# Antibody Fv variants against a Ralstonia aspartic protease

Target, an aspartic protease from Ralstonia (possibly a single domain): MKITKITGKKSFLFAVATAGMLIAGYASAQQSVELTGKNLTANCVRFYVNGNQDVKPGDTRLLGTVKSKQTFMGSIFKSRTCGGAAIQNFWYTTNTAAKQTWNPPYAAKN

Starting Fv, numbered sequentially along each chain: VH: EVQLVESGGGLVQPGGSLRLSCAASGFTGIPLGMHWVRQAPGKGLEWVASIVLVSGYTSYADSVKGRFTISADTSKNTAYLQMNSLRAEDTAVYYCAREVQESWYSPDYRYYWGQGTLVTVSS VL: DIQMTQSPSSLSASVGDRVTITCRASQSIGSYLAWYQQKPGKAPKLLIYSASKLESGVPSRFSGSRSGTDFTLTISSLQPEDFATYYCQQDIKNPWTFGQGTKVEIK

Here is the predicted structure of the unmutated complex.
Amino acid sequence: MKITKITGKKSFLFAVATAGMLIAGYASAQQSVELTGKNLTANCVRFYVNGNQDVKPGDTRLLGTVKSKQTFMGSIFKSRTCGGAAIQNFWYTTNTAAKQTWNPPYAAKN
Amino acid sequence: EVQLVESGGGLVQPGGSLRLSCAASGFTGIPLGMHWVRQAPGKGLEWVASIVLVSGYTSYADSVKGRFTISADTSKNTAYLQMNSLRAEDTAVYYCAREVQESWYSPDYRYYWGQGTLVTVSS
Amino acid sequence: DIQMTQSPSSLSASVGDRVTITCRASQSIGSYLAWYQQKPGKAPKLLIYSASKLESGVPSRFSGSRSGTDFTLTISSLQPEDFATYYCQQDIKNPWTFGQGTKVEIK
Repeated sequence: MKITKITGKKSFLFAVATAGMLIAGYASAQQSVELTGKNLTANCVRFYVNGNQDVKPGDTRLLGTVKSKQTFMGSIFKSRTCGGAAIQNFWYTTNTAAKQTWNPPYAAKN
Repeated sequence: EVQLVESGGGLVQPGGSLRLSCAASGFTGIPLGMHWVRQAPGKGLEWVASIVLVSGYTSYADSVKGRFTISADTSKNTAYLQMNSLRAEDTAVYYCAREVQESWYSPDYRYYWGQGTLVTVSS
Repeated sequence: DIQMTQSPSSLSASVGDRVTITCRASQSIGSYLAWYQQKPGKAPKLLIYSASKLESGVPSRFSGSRSGTDFTLTISSLQPEDFATYYCQQDIKNPWTFGQGTKVEIK
């Protein structure tokens, strides 16, 4: 089945009628996007993106290039050094925008 | 339209105190932080302090730690800089800057500056 | 801390000249760099944000570019109102750090 041949008017019907099949076919079209994290908490945040990246309160980190439509985890630590056990986990799913920001503790809006 | 207005500057003797205010208005974006930056006469720009608005986390330049306190009242869209134990080298124009993300989808962090307030520390 | 090394410290130029100012970050800052213009007795005015994006109301003769950790502000044809001091600033982490400034003077 060729998705690219269908005009925009049928795209929604494909999404509904082929919830697994159309999404599966389109899911192969991921693209590289740039992800930035900004720690707006009062605690150390670890972004599990391209390895572990520990970010102090108030700082921004260029987390690097990742694929669109991927889900990443982050953790908040009680300490300012990311020592000890995480006290909270949170998640971000990348969209197709070429550059994106992830600003805990704000919930991601994709 | 967007506006930042600093106030509270003036002439003070060494060892004295001043409280600066920075009132924000007209902003529709997501408020991230407030910052104070100073410029001594004839010199460059020096970061002084920041506050992360959602968490209240504060940070300070080494030159002012223990003497200055940044705070914010989000209900009034106003940030403050309490300056104690003032020294001659604190003489400067003090600018506030507001850090904003214009929308949840914006890839950029934007900064807006006030016009500054003069603090003169002189014996 | 991230050091911002700006050059030149000053330059003399004539109206109509092409002016180039450079700023180098001591470590990677991505595109999180801003350029400001400041005239005596006035607040810094934002010209360029995110390394290359022109602020609203800023004339198109101003442009910014990035190559790795090297950043350039260009004024394509200098106008009388462009004689000022220019600063770069990284905004990726605290403490914010600024270049020492470039004074652009009339030749």

All structures and outcomes here were predicted rather than measured, and real binding may differ.

## The heavy-chain loops and light-chain CDR3

The takeaway for heavy-chain Y57→F with W104→Y was weaker predicted binding. F57 kept the tyrosine's contacts with target A42, P57 and R80. W104 had rested against target Y106 and K109, whereas the smaller Y104 only grazed target T101 and K109. That lost packing was the likelier cause, though neither mutation was tried alone.

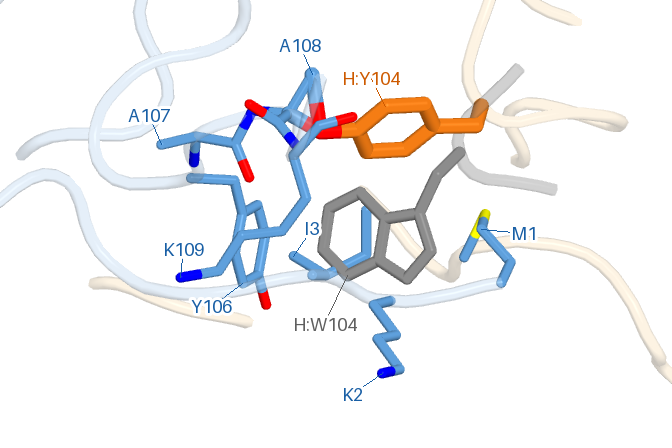
Heavy-chain W104→Y near target Y106 and K109, with the old side chain gray, the new one orange and target residues blue. Each close-up shows one of several predicted models, with close polar atoms joined by dashes; the text counts only contacts that most of the models share.

Light-chain K93→R was probably a neutral change for predicted binding. Both long, basic side chains lay against target D59, although the arginine also came near the like charge of target R61. The starting Fv remained the parent sequence.

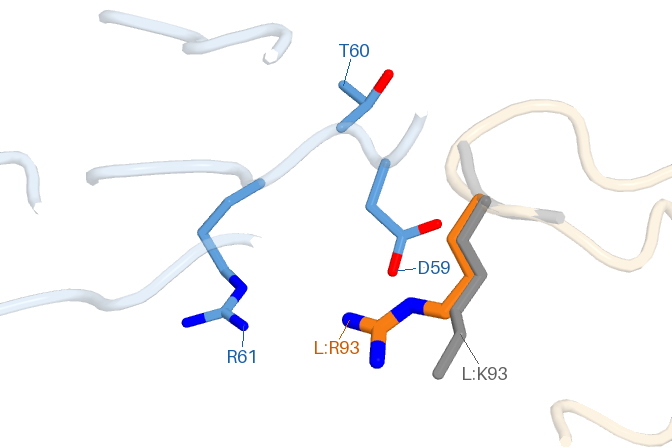
Light-chain K93→R beside target D59, T60 and R61.

Heavy-chain Y57→L and light-chain I92→E were made together, and the outcome was a steep decline in predicted binding. No reliable pose emerged. Leucine removed the ring that had met target A42, P57 and R80, while glutamate put a charge where I92 had packed against target T60 and formed a backbone hydrogen bond with it. Either could have been responsible.

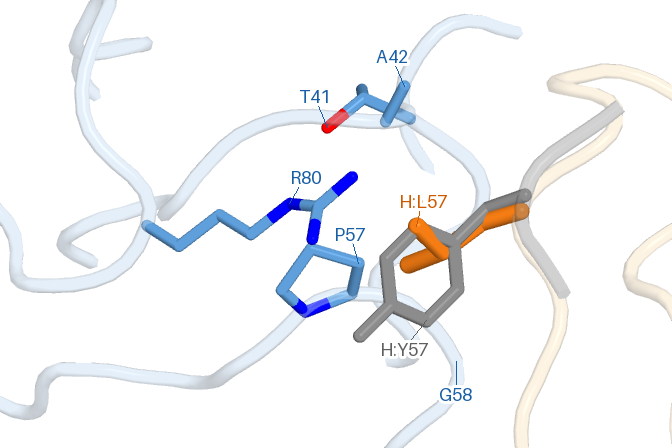
Heavy-chain Y57→L, laid onto the parent's pose, near target A42, P57 and R80.

Heavy-chain L32→T with light-chain I92→S: a much worse predicted binder, with no dependable pose. L32 had nestled against target K38 and L40, and I92 against target T60. Both replacements were smaller and polar, so the variant may have lost too much nonpolar surface.

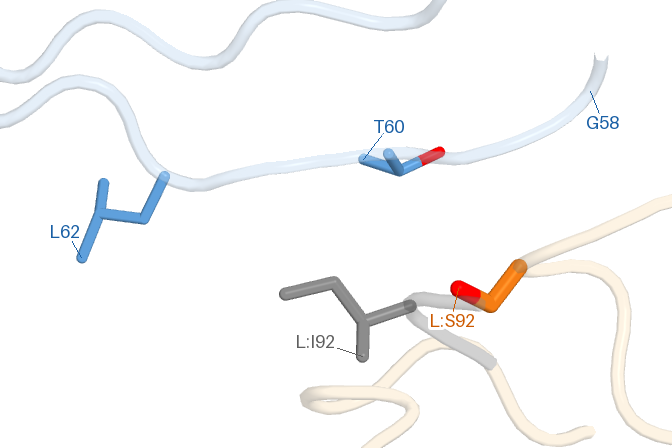
Light-chain I92→S near target G58, T60 and L62.

For heavy-chain Y57→G with light-chain Y32→N, the takeaway was far weaker predicted binding. Glycine left no side chain to cover target A42, P57 and R80, and asparagine lacked the reach of Y32, which had both packed against and hydrogen-bonded to target T36. The complex could not be modelled with confidence, and the two effects could not be separated.

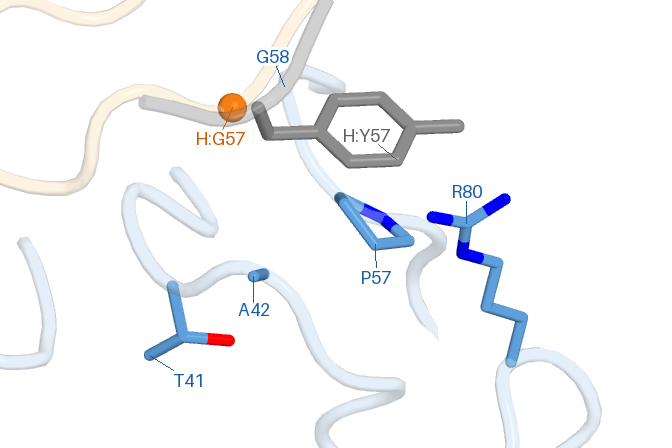
Heavy-chain Y57→G, laid onto the parent's pose, near target A42, P57 and R80.

Heavy-chain I30→S, in CDR1, probably made a worse binder, going by the prediction. Isoleucine had leaned on target Y106, while serine made no lasting contact. Heavy-chain Y105 picked up target A108, but this apparently did not repay the loss of hydrophobic packing.

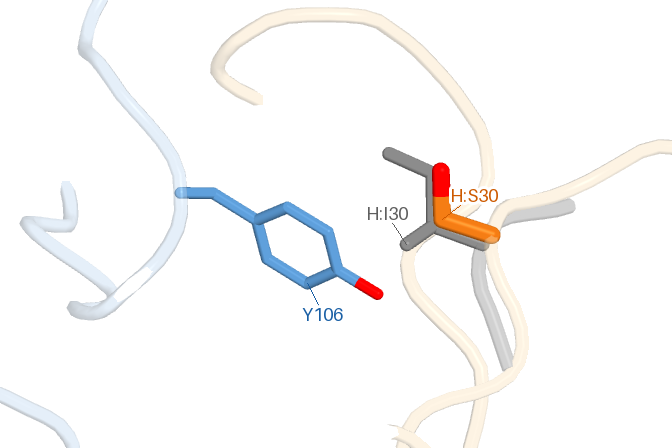
Heavy-chain I30→S beside target Y106.

## Heavy-chain CDR3 and light-chain CDR1

Heavy-chain Y105→I and Y109→E were introduced, and predicted binding fell sharply, leaving no trustworthy pose. Y105 had only brushed target K109 and N110, but Y109 had packed against target K38 and T101 and hydrogen-bonded to target N103. Its richer contacts made Y109 the stronger suspect.

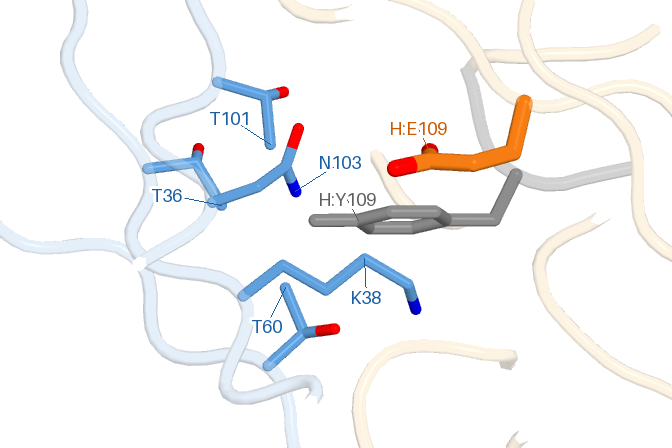
Heavy-chain Y109→E among target T36, K38, T60, T101 and N103.

Light-chain S31→Y: a better predicted binder. Serine had scarcely reached target K99, whereas tyrosine packed against both target E34 and K99. An aromatic ring can lie along the aliphatic stems of such charged residues, which plausibly extended the interface. This variant became the parent sequence.

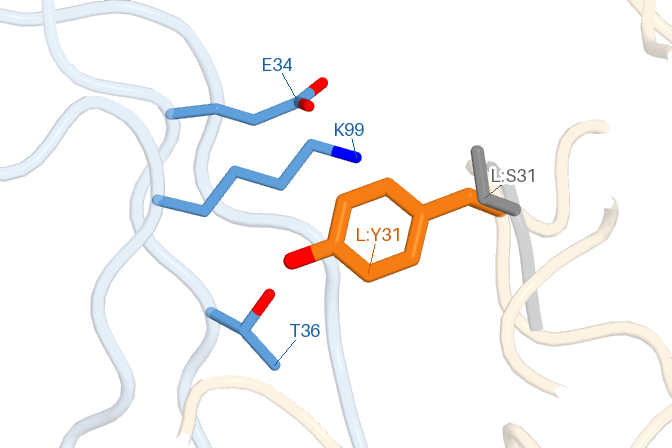
Light-chain S31→Y near target E34, T36 and K99.

The verdict on heavy-chain Y109→S was a large loss of predicted binding. Serine retained only a faint touch on target K38, giving up the packing on target T101 and the hydrogen bond to target N103. Other contacts went too: heavy-chain S55 with target A42, heavy-chain Q101 with target T101, and light-chain N94 with target D59. This spread suggested that the tyrosine steadied the whole interface.

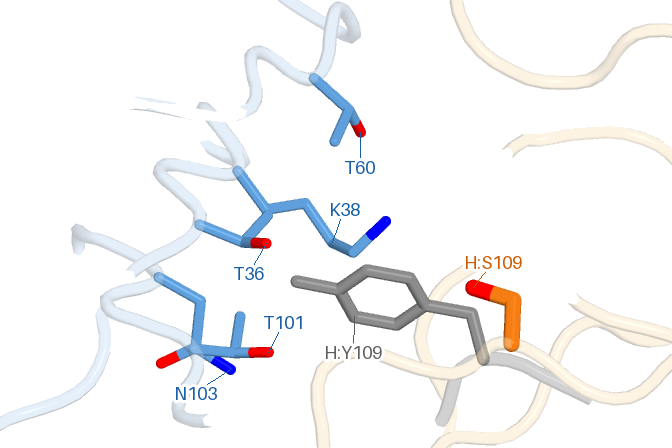
Heavy-chain Y109→S among target T36, K38, T60, T101 and N103.

Heavy-chain E99→Q with light-chain Y32→L was likely a worse binder in the model. Uncharged glutamine lost the salt bridge to target K38, and leucine traded the hydrogen bond and packing at target T36 for contact with target T60. Light-chain Y31 left target K99 to hydrogen-bond with target T36 and meet target L62, while heavy-chain Y109 lost target T101. Either missing polar interaction could have contributed.

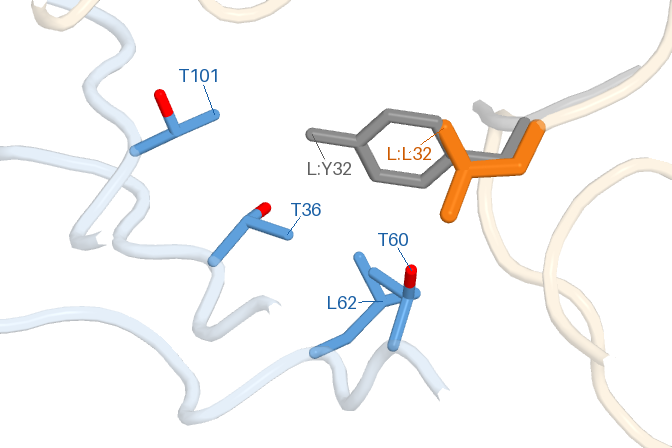
Light-chain Y32→L near target T36, T60, L62 and T101.

## The tip of heavy-chain CDR3

Heavy-chain W104→Q and Y105→E were combined, and the outcome was a severe decline in predicted binding, without a credible pose. In the parent sequence, W104 had covered target Y106 and K109, and Y105 had rested on target K109 and N110. A negative charge near that lysine apparently could not replace the aromatic surface.

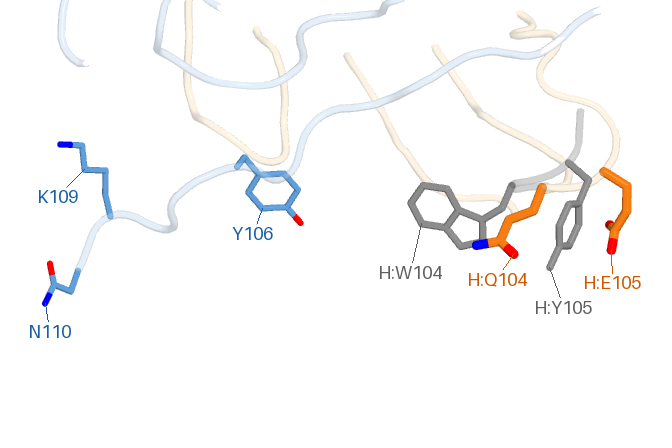
Heavy-chain W104→Q and Y105→E near target Y106, K109 and N110.

Heavy-chain W104→Y with Y105→D: a far worse predicted binder, again with no settled pose. A ring remained at 104, but the earlier variant carrying Y104 had already shown poor packing on target Y106 and K109. The acid at 105 may have added to the damage.

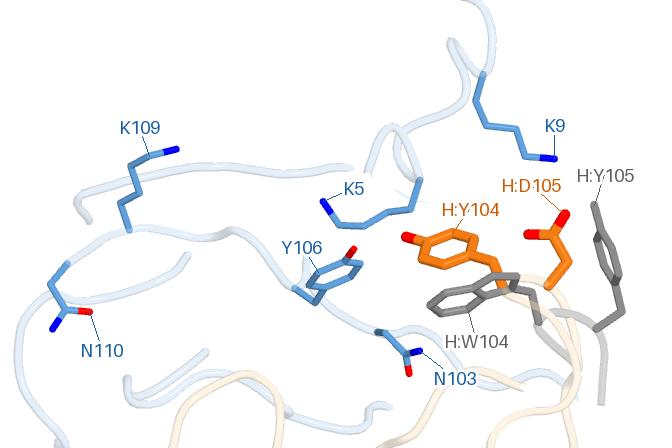
Heavy-chain W104→Y and Y105→D near target N103, Y106, K109 and N110.

## Light-chain CDR3 and the surrounding loops

The takeaway for light-chain D91→G with K93→R was improved predicted binding. D91 had only skimmed target T60, glycine made no stable contact, and R93 lay against target D59 as lysine had. Light-chain Y31 lost its contact with target E34. The contacts did not explain the gain, but K93→R had been neutral on the starting Fv, which pointed to D91→G or the combination. Both mutations entered the parent sequence.

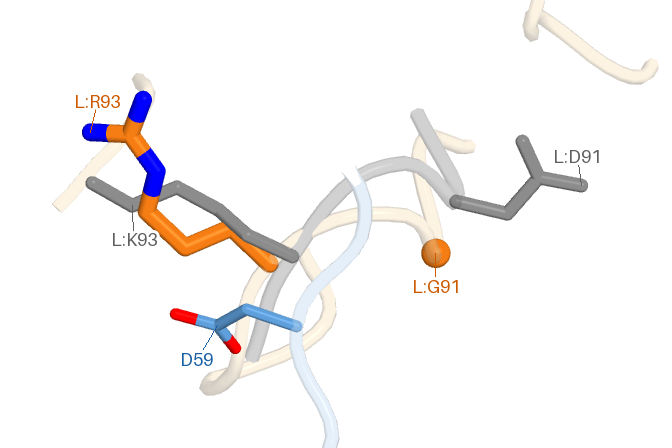
Light-chain K93→R and D91→G, with target D59.

Heavy-chain Y105→L with light-chain I92→T probably gave a better binder, according to the prediction. L105 only brushed target K109, where tyrosine had packed against target K109 and N110, so that ring appeared dispensable. T92, β-branched like isoleucine, preserved the packing and backbone hydrogen bond at target T60, and light-chain Y32 gained contact with T60 as well. Neither mutation could be credited alone, and both were carried forward.

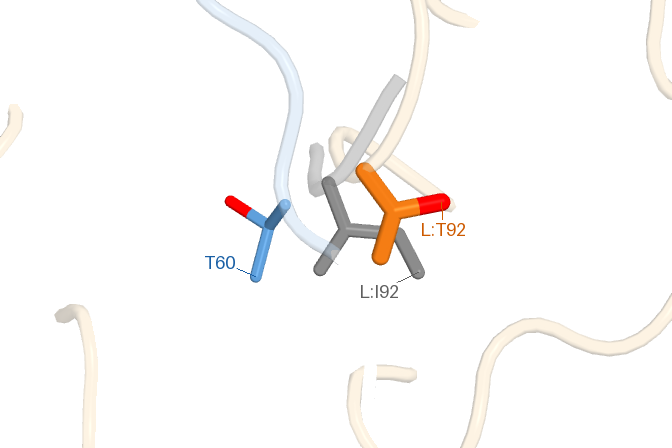
Light-chain I92→T beside target T60.

## Heavy-chain CDR2, CDR3 and light-chain CDR1

Heavy-chain Y57→D was made alone, and predicted binding declined steeply, with no reliable pose. The ring had covered target A42 and P57, a nonpolar patch ill suited to a short, charged side chain, even with target R80 nearby. Of the replacements tried here, only phenylalanine had kept a pose, suggesting a need for an aromatic ring.

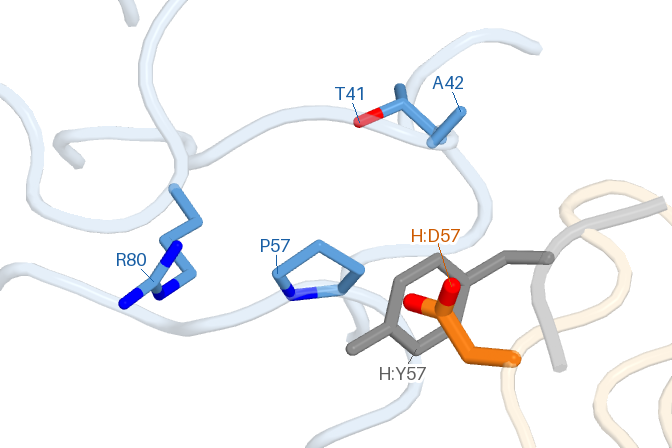
Heavy-chain Y57→D near target T41, A42, P57 and R80.

Heavy-chain S106→Y with light-chain Y31→M: a much worse predicted binder. The new tyrosine only grazed target T101, as serine had. Methionine kept target K99 but lost target L62, which Y31 now reached in the parent sequence, and heavy-chain W104 gained target N103. These modest shifts did not account for so large a drop.

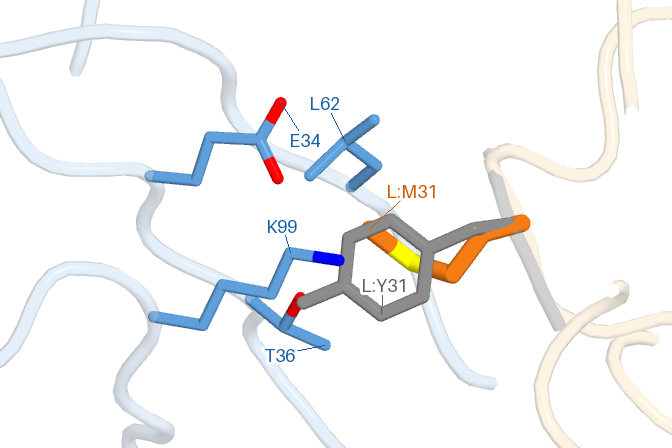
Light-chain Y31→M near target E34, T36, L62 and K99.

For heavy-chain Y109→D with light-chain Y31→N, the takeaway was far weaker predicted binding. Aspartate formed a salt bridge with target K38 but gave up the ring's packing across target T36, K38, T60 and T101 and its hydrogen bond to target N103. N31 lost target L62 and hardly reached target K99. Heavy-chain Q101 lost its hydrogen bond to target T101, while heavy-chain I30 regained contact with target Y106. The new ion pair seemed a poor exchange for the rings.

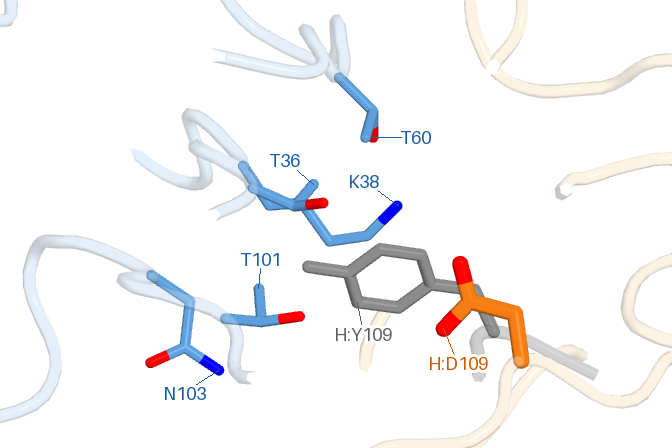
Heavy-chain Y109→D among target T36, K38, T60, T101 and N103.

## What the target wants from a binder

The best design carried heavy-chain Y105→L and light-chain S31→Y, D91→G, I92→T and K93→R. It was predicted to bind far better than the starting Fv, with a confidently modelled interface.

Final sequence: VH: EVQLVESGGGLVQPGGSLRLSCAASGFTGIPLGMHWVRQAPGKGLEWVASIVLVSGYTSYADSVKGRFTISADTSKNTAYLQMNSLRAEDTAVYYCAREVQESWLSPDYRYYWGQGTLVTVSS VL: DIQMTQSPSSLSASVGDRVTITCRASQSIGYYLAWYQQKPGKAPKLLIYSASKLESGVPSRFSGSRSGTDFTLTISSLQPEDFATYYCQQGTRNPWTFGQGTKVEIK

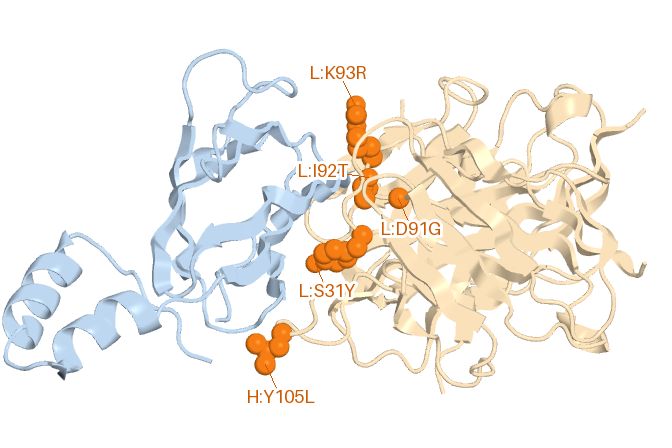
The final complex, with the target pale blue, the binder pale orange and side chains that differ from the start as orange spheres.

The predictions favored aromatic side chains spread across the target's strands and loops. Single mutations supported heavy-chain Y109 over target K38, T101 and N103, heavy-chain Y57 on target A42 and P57, and light-chain Y31 against target K99. They also favored a hydrophobic residue at heavy-chain 30, although its contact with target Y106 did not persist in the final model.

Paired mutations argued less directly for keeping heavy-chain W104 on target Y106 and K109, heavy-chain L32 on target K38 and L40, the salt bridge from heavy-chain E99 to target K38, and light-chain Y32 at target T36. Along target D59 and T60, the favored light-chain loop had glycine at 91, a β-branched residue at 92 and a basic one at 93. Heavy-chain 105 accepted leucine.

The models disfavored replacing the main rings with small or acidic residues. Despite the target's nearby lysines and arginine, every variant that introduced an acid was predicted to bind far worse, though most also carried another mutation.